User: How can a small helical binder cover a surface where oily side chains lie among polar and charged ones? The target is a DNA-binding MarR family transcriptional regulator from Paenibacillus.

Target sequence: MYLIKWIFTTVRREIETALRPLGLTSPQSQTLYILAMSPGVTNTDLEKLLLIDKSSVTSLVNGIVKKNWAVRKSHPEDARMKQIYLTEEGLEIHKTAERTIEAIKSSVGETLSVGESETLRGLLKKILHDYRYANTRV

Starting minibinder, 86 residues: MSESSREFIRRYRRATERLADDLDSPSLAALAAKLRAVEESGEPDLEVLEEALASFGDGVNEYLDPNEGANAKAMLELAIERARRQ

Predicted complex (target, then binder):
């Protein structure tokens, strides 16, 4: 179990290190993803989507607006309710973050032969199968 | 549905396909096929979205990128809410 944990934490750390030059924190990266997938969400929507409190959402949104990654627009039906949209720059930073994460994920286990990779995948699936049967036993 | 909502469905469908393949799961493969139909038609399908939410605990969120997986359940709930309002 320690090797599995160590591999997971090492890959996570590599992702965090690679994203650091973009100036992204993890909450900022999650917020840009949400805005890319659901443009026009409000602070109230982000509280629910991110599972964080109102003051944390306000601080987070202020930070990404200050970086010109997002803008607030007045809601057509209630000017007090601000909808949040990515700028072109915000969308580009989000896409760069996604490409960076994918590149790191694709490099995991590159030193393994095809046969070793297939064996490892099979062993990992076998372990995972035990946990699924523990939760869904007939 | 919006292009952004379609993109979310596409990502969720891809994750479902990967998981279905790794688990050899016919039920997850069938769900992925239904999600592909929603993706291709662009028409929300409440029954399919609710099936996706009901199977969320089957591990699909673990097959998403960290930014996606952390919020995937809430994003499905938002998609369902939008589909109900039409």
């Amino acid at each position: 179990m320690y090797l599995i944990k160590w591999i997971f934490t090492t890959v996570r750390r590599e992702i965090e290190t690679a994203l650091r030059p973009l100036g992204l924190t993890s909450p900022q990266s999650q917020t840009l993803y949400i805005l890319a997938m659901s443009p026009g969400v409000t602070n109230t929507d982000l509280e629910k989507l991110l599972l964080i409190d109102k003051s944390s959402v306000t601080s987070l949104v202020n930070g990404i607006v200050k970086k010109n990654w997002a803008v607030r627009k007045s809601h057509p039906e209630d000017a007090r309710m601000k909808q949040i949209y990515l700028t072109e720059e915000g969308l580009e930073i989000h896409k760069t973050a996604e490409r960076t994460i994918e590149a790191i994920k694709s490099s995991v286990g590159e030193t393994l032969s095809v046969g070793e990779s297939e064996t490892l995948r099979g062993l990992l699936k076998k372990i995972l199968h035990d946990y699924r049967y523990a939760n869904t036993r007939v | 549905m919006s292009e952004s909502s379609r993109e979310f469905i596409r990502r969720y469908r891809r994750a479902t396909e990967r998981l279905a393949d790794d688990l050899d799961s016919p039920s997850l493969a069938a769900l992925a096929a239904k999600l592909r139909a929603v993706e291709e038609s662009g028409e929300p399908d409440l029954e399919v979205l609710e099936e996706a939410l009901a199977s969320f605990g089957d591990g699909v969120n673990e097959y998403l990128d960290p930014n996606e997986g952390a919020n995937a359940k809430a994003m499905l709930e938002l998609a369902i809410e939008r589909a109900r309002r039409q």

Reply: It has to bury nonpolar groups without stranding polar ones. In the starting design, helices 1 and 4 meet the target's Y33, I34, M37 and L49, while salt bridges reach the target's E98, K105 and R121. All structures and binding effects here are computed predictions, not experimental findings.

User: What does N71->A do in the binder's helix 4?

Reply: It is predicted to leave binding about the same. Asparagine touches target I34 and hydrogen-bonds to the L49 backbone; alanine gives up that bond and lies against target Y33 and I34. The starting design remains the running best.

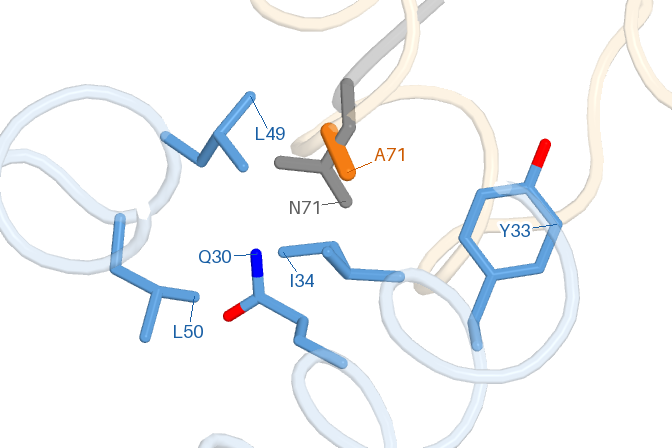
N71->A, with the old side chain in gray, the new in orange, and target Y33, I34 and L49 in blue. These views use one predicted model apiece and draw its polar contacts as dashes; a bond that most other predictions lack is treated as absent in the text.

User: And M75->K, one turn along?

Reply: The modelled interaction gets much weaker. Methionine rests on target M37 and L49, whereas the lysine variant cannot be placed reliably. Burying a charge there is probably costly.

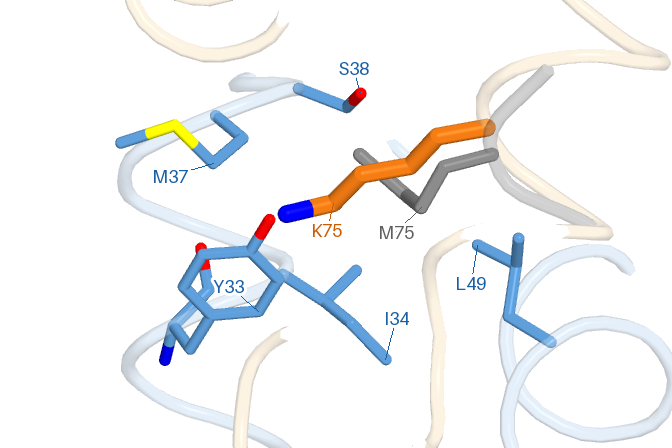
M75->K laid onto the earlier pose, with target M37 and L49.

User: What about E68->I?

Reply: This replacement is predicted to be tolerated, without gain. Isoleucine keeps the contact with target Y33 and removes a negative charge near target E98, but that apparent relief does not improve on the running best.

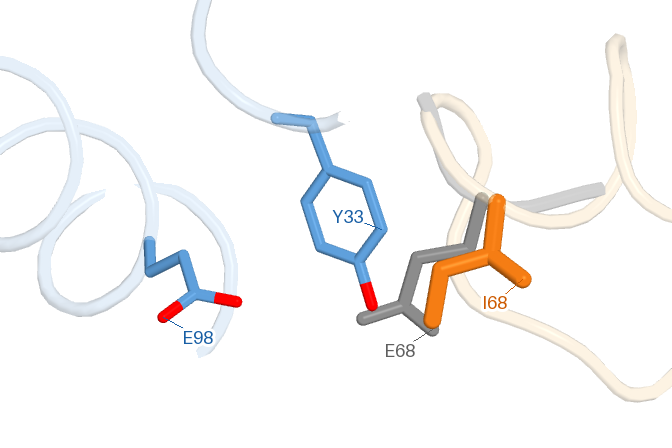
E68->I beside target Y33 and E98.

User: How does P66->M fare?

Reply: Predicted binding is essentially unchanged. At the start of helix 4, proline only grazes target I101. Methionine makes fuller contact, to no evident benefit, and is not kept.

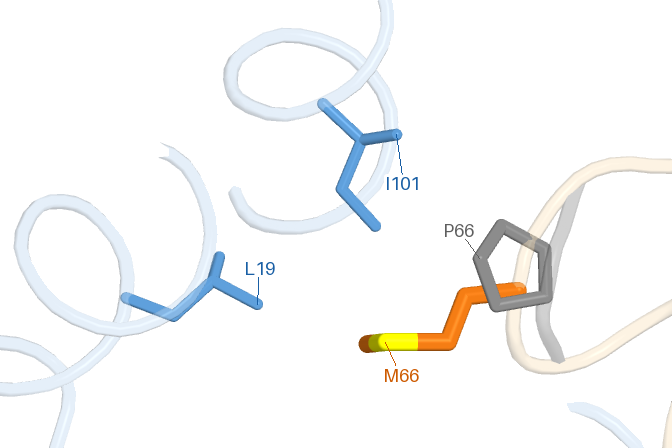
P66->M with target L19 and I101.

User: What happens with N71->V?

Reply: It is predicted to strengthen binding greatly, and becomes the running best. Valine trades the hydrogen bond to target L49 for packing against target Q30 and Y33 as well as I34. Its compact, branched side chain probably fills nonpolar space that alanine leaves open.

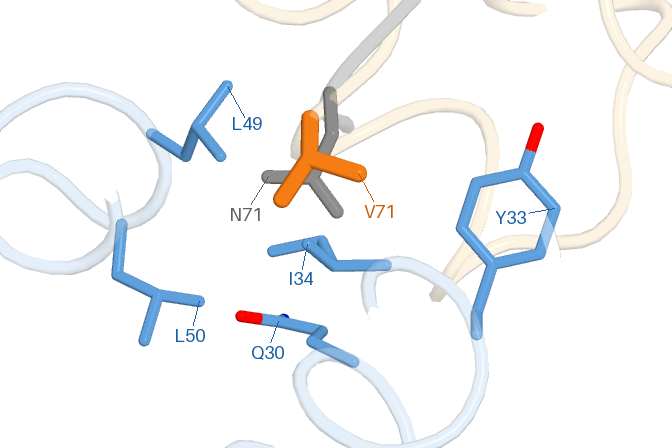
N71->V among target Q30, Y33, I34 and L49.

User: With V71 carried forward, what does M75->L do?

Reply: The modelled interaction holds about steady, so methionine stays. In the running best, M75 touches target I34, M37 and L49. Leucine, similarly sized and nonpolar, keeps the latter two and exchanges I34 for Y33.

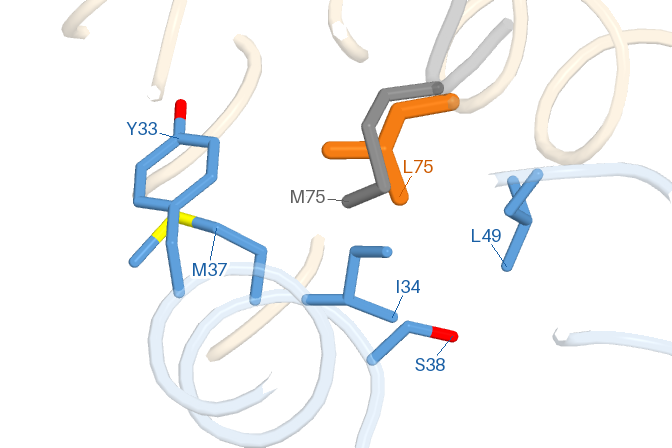
M75->L with target Y33, I34, M37 and L49.

User: And an aromatic ring, M75->F?

Reply: This variant is predicted to bind far worse. The ring reaches target Y33 and S38 but leaves L49, and binder F8, L78 and R82 lose their contacts with target M37, L49 and S38, respectively. Its rigid bulk may push the surfaces apart.

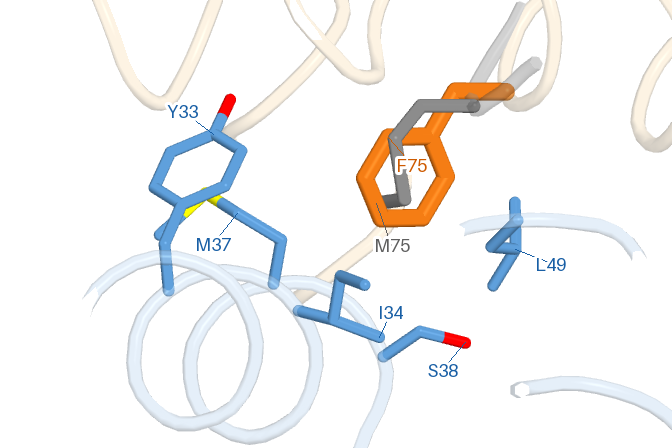
M75->F with target Y33, M37, S38 and L49.

User: In helix 1, what about E7->M?

Reply: It is predicted to be very damaging. Either side chain lies against target M37, so that contact does not explain the result. Elsewhere, binder M75 leaves target I34, and binder R82 loses its hydrogen bond to target S38.

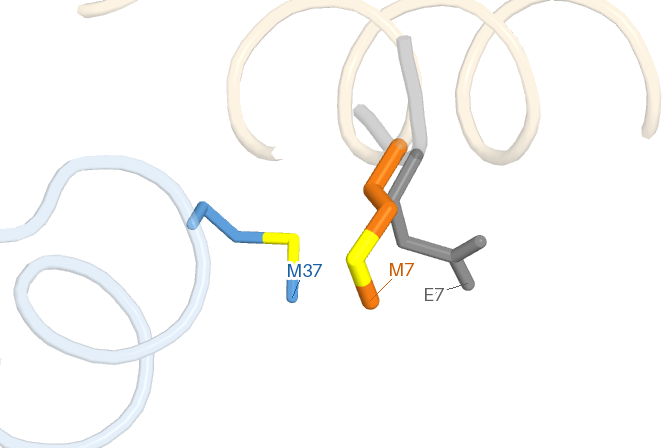
E7->M beside target M37.

User: What does N67->Y do?

Reply: The modelled interaction gets far weaker. Early in helix 4, asparagine sits against the target's polar S29 and Q30. Tyrosine leaves S29 and extends to target Y33, H94 and I101, so a small polar group seems to suit this spot better than a long reach.

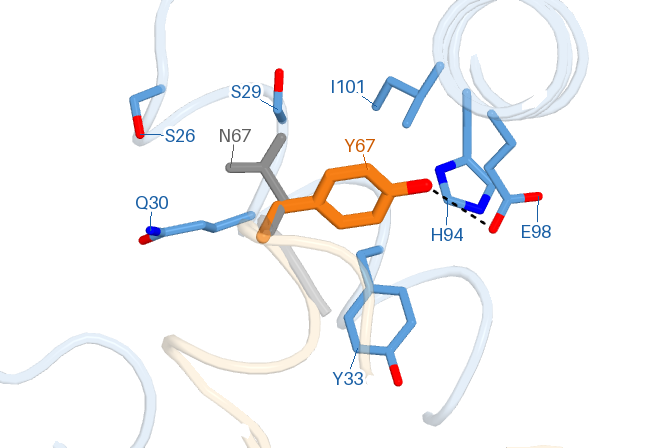
N67->Y with target S29, Q30, Y33, H94 and I101.

User: How about V71->L?

Reply: Leucine is predicted to weaken binding. It meets target Q30, Y33 and I34 just as valine does, but binder M75 and L78 lose packing, and binder D21 loses its salt bridge to target R121. The extra length may disturb how the binder sits.

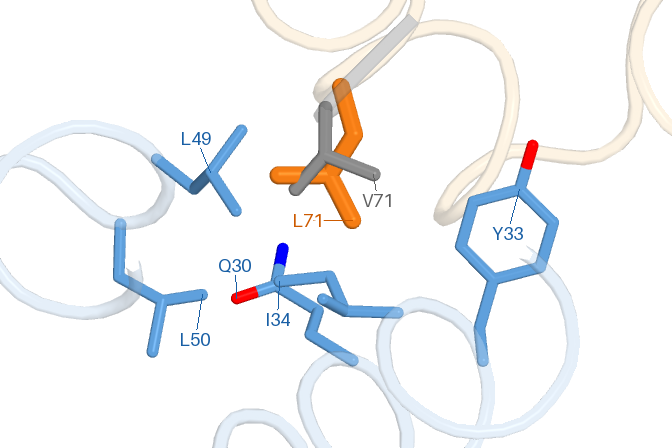
V71->L among target Q30, Y33 and I34.

User: And D65->V, in the loop before helix 4?

Reply: The variant is predicted to bind much worse. Aspartate forms a salt bridge with target K105, while valine leans on target I101 instead, apparently a poor exchange for the charge pair.

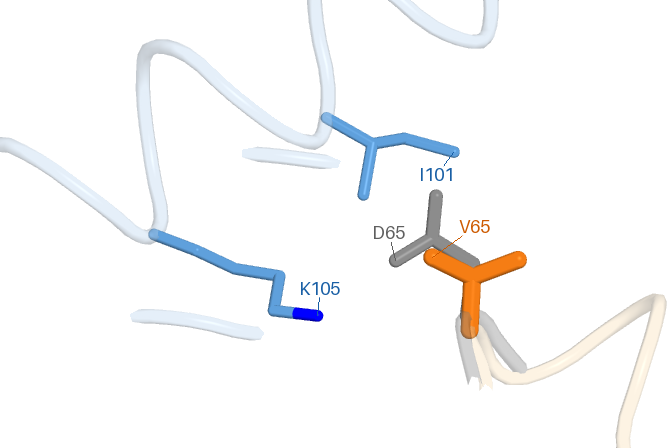
D65->V with target I101 and K105.

User: What comes of M75->V?

Reply: The modelled interaction gets weaker. Valine only brushes target I34, M37 and L49, which methionine packs against, and the bond from binder R82 to target S38 disappears. Valine is probably too short here.

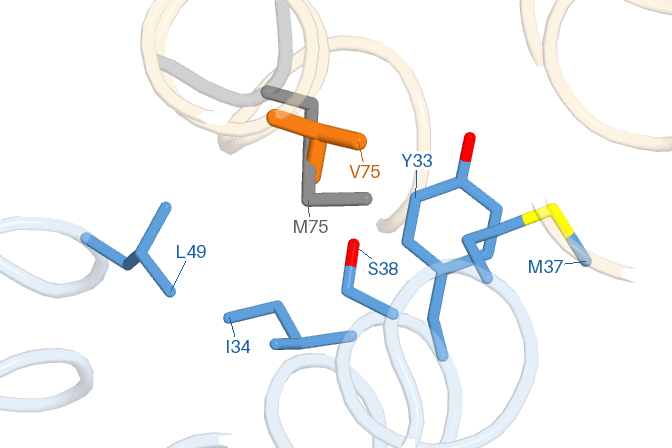
M75->V with target I34, M37, S38 and L49.

User: What about E68->L?

Reply: It is predicted to be damaging. Leucine keeps target Y33, adds M37 and removes the like charge near E98, while binder D65 and N67 gain hydrogen bonds. However, binder V71 loses target Y33, which may outweigh those gains. The tolerated isoleucine came before V71 was present, so the two are not directly comparable.

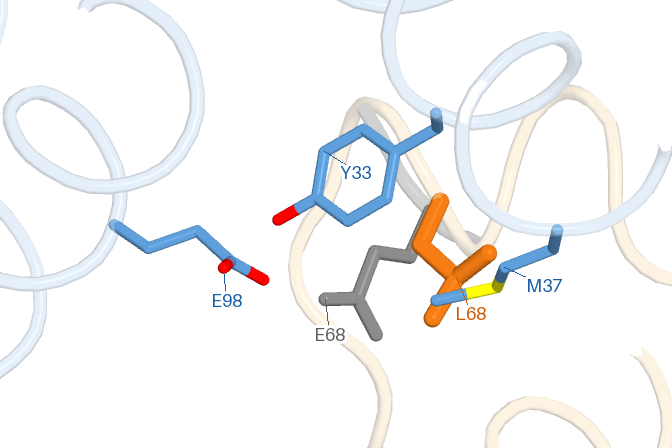
E68->L beside target Y33, M37 and E98.

User: And M75->W?

Reply: Tryptophan is predicted to weaken binding sharply. Of methionine's target partners it retains only L49, and in helix 1, binder S4 and F8 lose contacts with target A36, P39 and M37. As with phenylalanine, bulk is the likely problem.

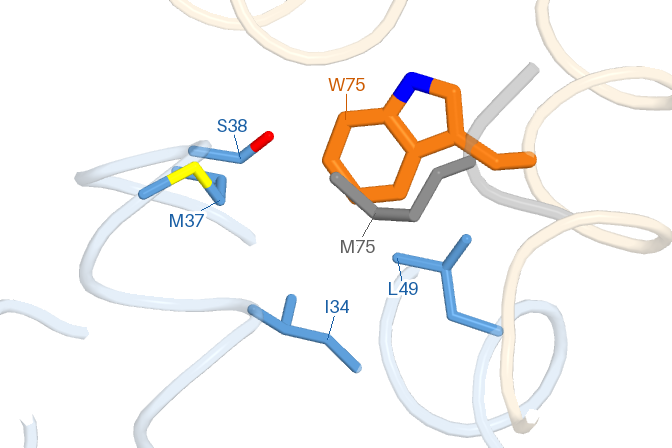
M75->W with target I34, M37 and L49.

User: How does E7->L fare?

Reply: It is predicted to bind far worse. Leucine still touches target M37, but binder S4 loses its hydrogen bond to the target A36 backbone. Both nonpolar replacements suggest that glutamate's charge or polarity matters, though its contacts do not show why.

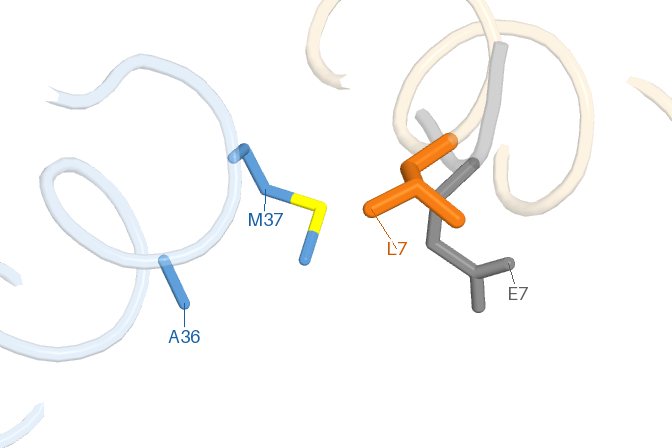
E7->L beside target A36 and M37.

User: Further along helix 1, what does L23->D do?

Reply: The modelled interaction becomes much weaker. Leucine lies against target L128 and R132; aspartate finds no stable partner, the binder shifts, and its D21 no longer pairs with target R121. Nonpolar packing appears to anchor this end.

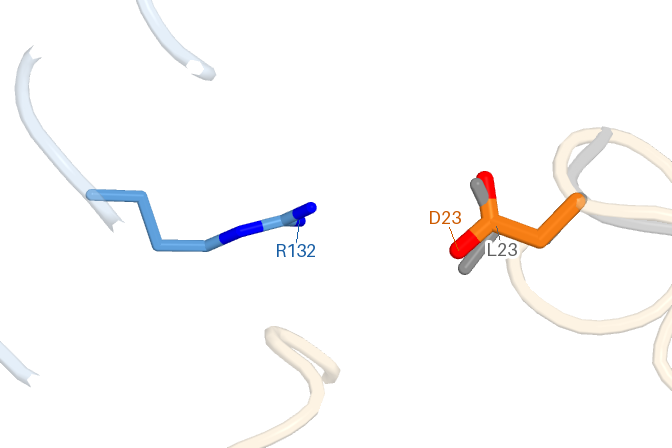
L23->D near target R132, with the old binder laid onto the new pose.

User: What about F8->L?

Reply: This replacement is predicted to be severely damaging. Phenylalanine presses on target M37, whereas leucine scarcely reaches it. Aromatic rings often pair well with methionine, which may be what is lost.

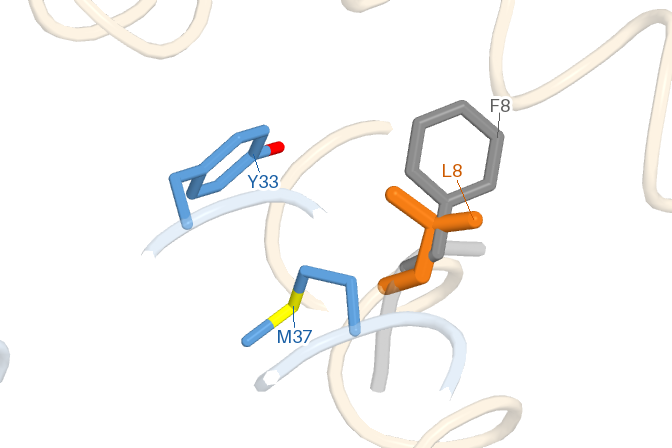
F8->L with target Y33 and M37.

User: And S5->D?

Reply: Aspartate is predicted to weaken binding greatly. Like serine, it only skims the target, but binder S4 switches its hydrogen bond from the backbone of target A36 to that of M37, and binder F8 loses M37. The start of helix 1 may be nudged out of position.

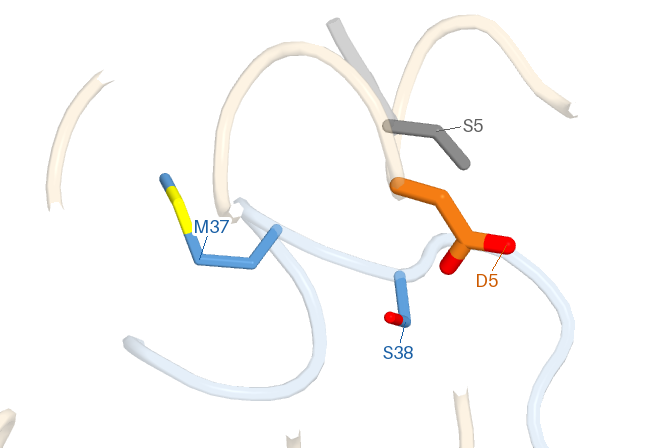
S5->D beside target M37 and S38.

User: In helix 4, what does A74->G do?

Reply: It is predicted to be advantageous, and becomes the running best. Alanine rests on target L49, while glycine hardly touches it, and binder L78 loses L49 too. These losses do not explain the gain, though removing the methyl group might let the helix settle differently.

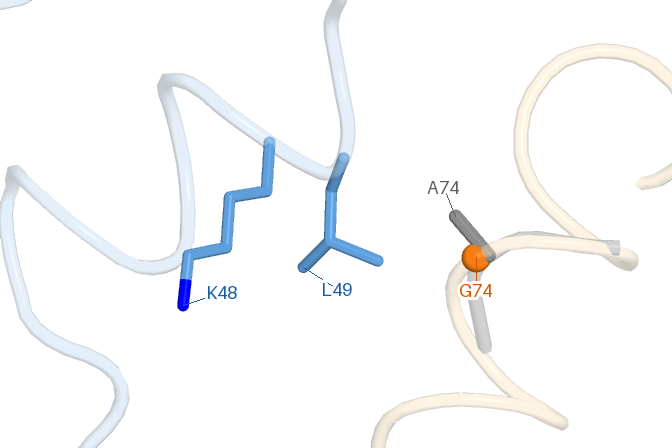
A74->G beside target K48 and L49.

User: Which design is best overall?

Reply: The one carrying N71->V/A74->G, which is predicted to bind far better than the start, with a confidently modelled interface.

Final sequence: MSESSREFIRRYRRATERLADDLDSPSLAALAAKLRAVEESGEPDLEVLEEALASFGDGVNEYLDPNEGAVAKGMLELAIERARRQ

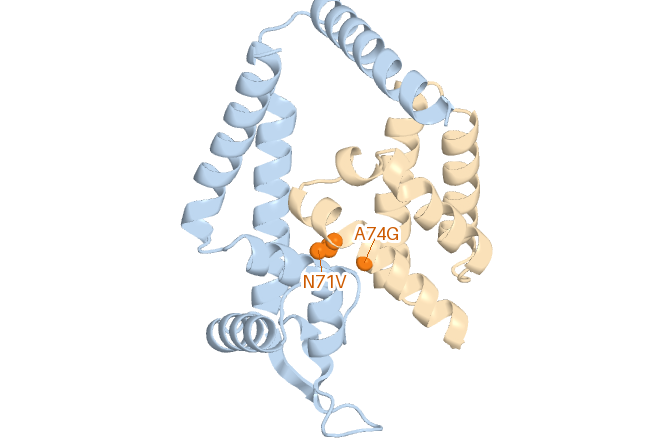
The whole final complex, with the target pale blue, the binder pale orange and N71->V/A74->G as orange spheres.

User: So what does this target want from a binder?

Reply: The predictions favor closely sized nonpolar side chains against target Y33, I34, M37 and L49: valine at binder position 71, methionine or leucine at 75, and phenylalanine at 8, with glycine preferred to alanine at 74. Binder L23 supplies a separate nonpolar contact at target L128 and R132.

Around that packing, they favor keeping the binder's polar groups: D65 paired with target K105, N67 beside target S29 and Q30, E7 beside target M37, and S4 bonded to the target A36 backbone. They disfavor lysine, aromatic rings or a short valine at binder position 75, leucine at 8, 68 or 71, tyrosine at 67, aspartate at 5 or 23, and nonpolar replacements at 7 or 65.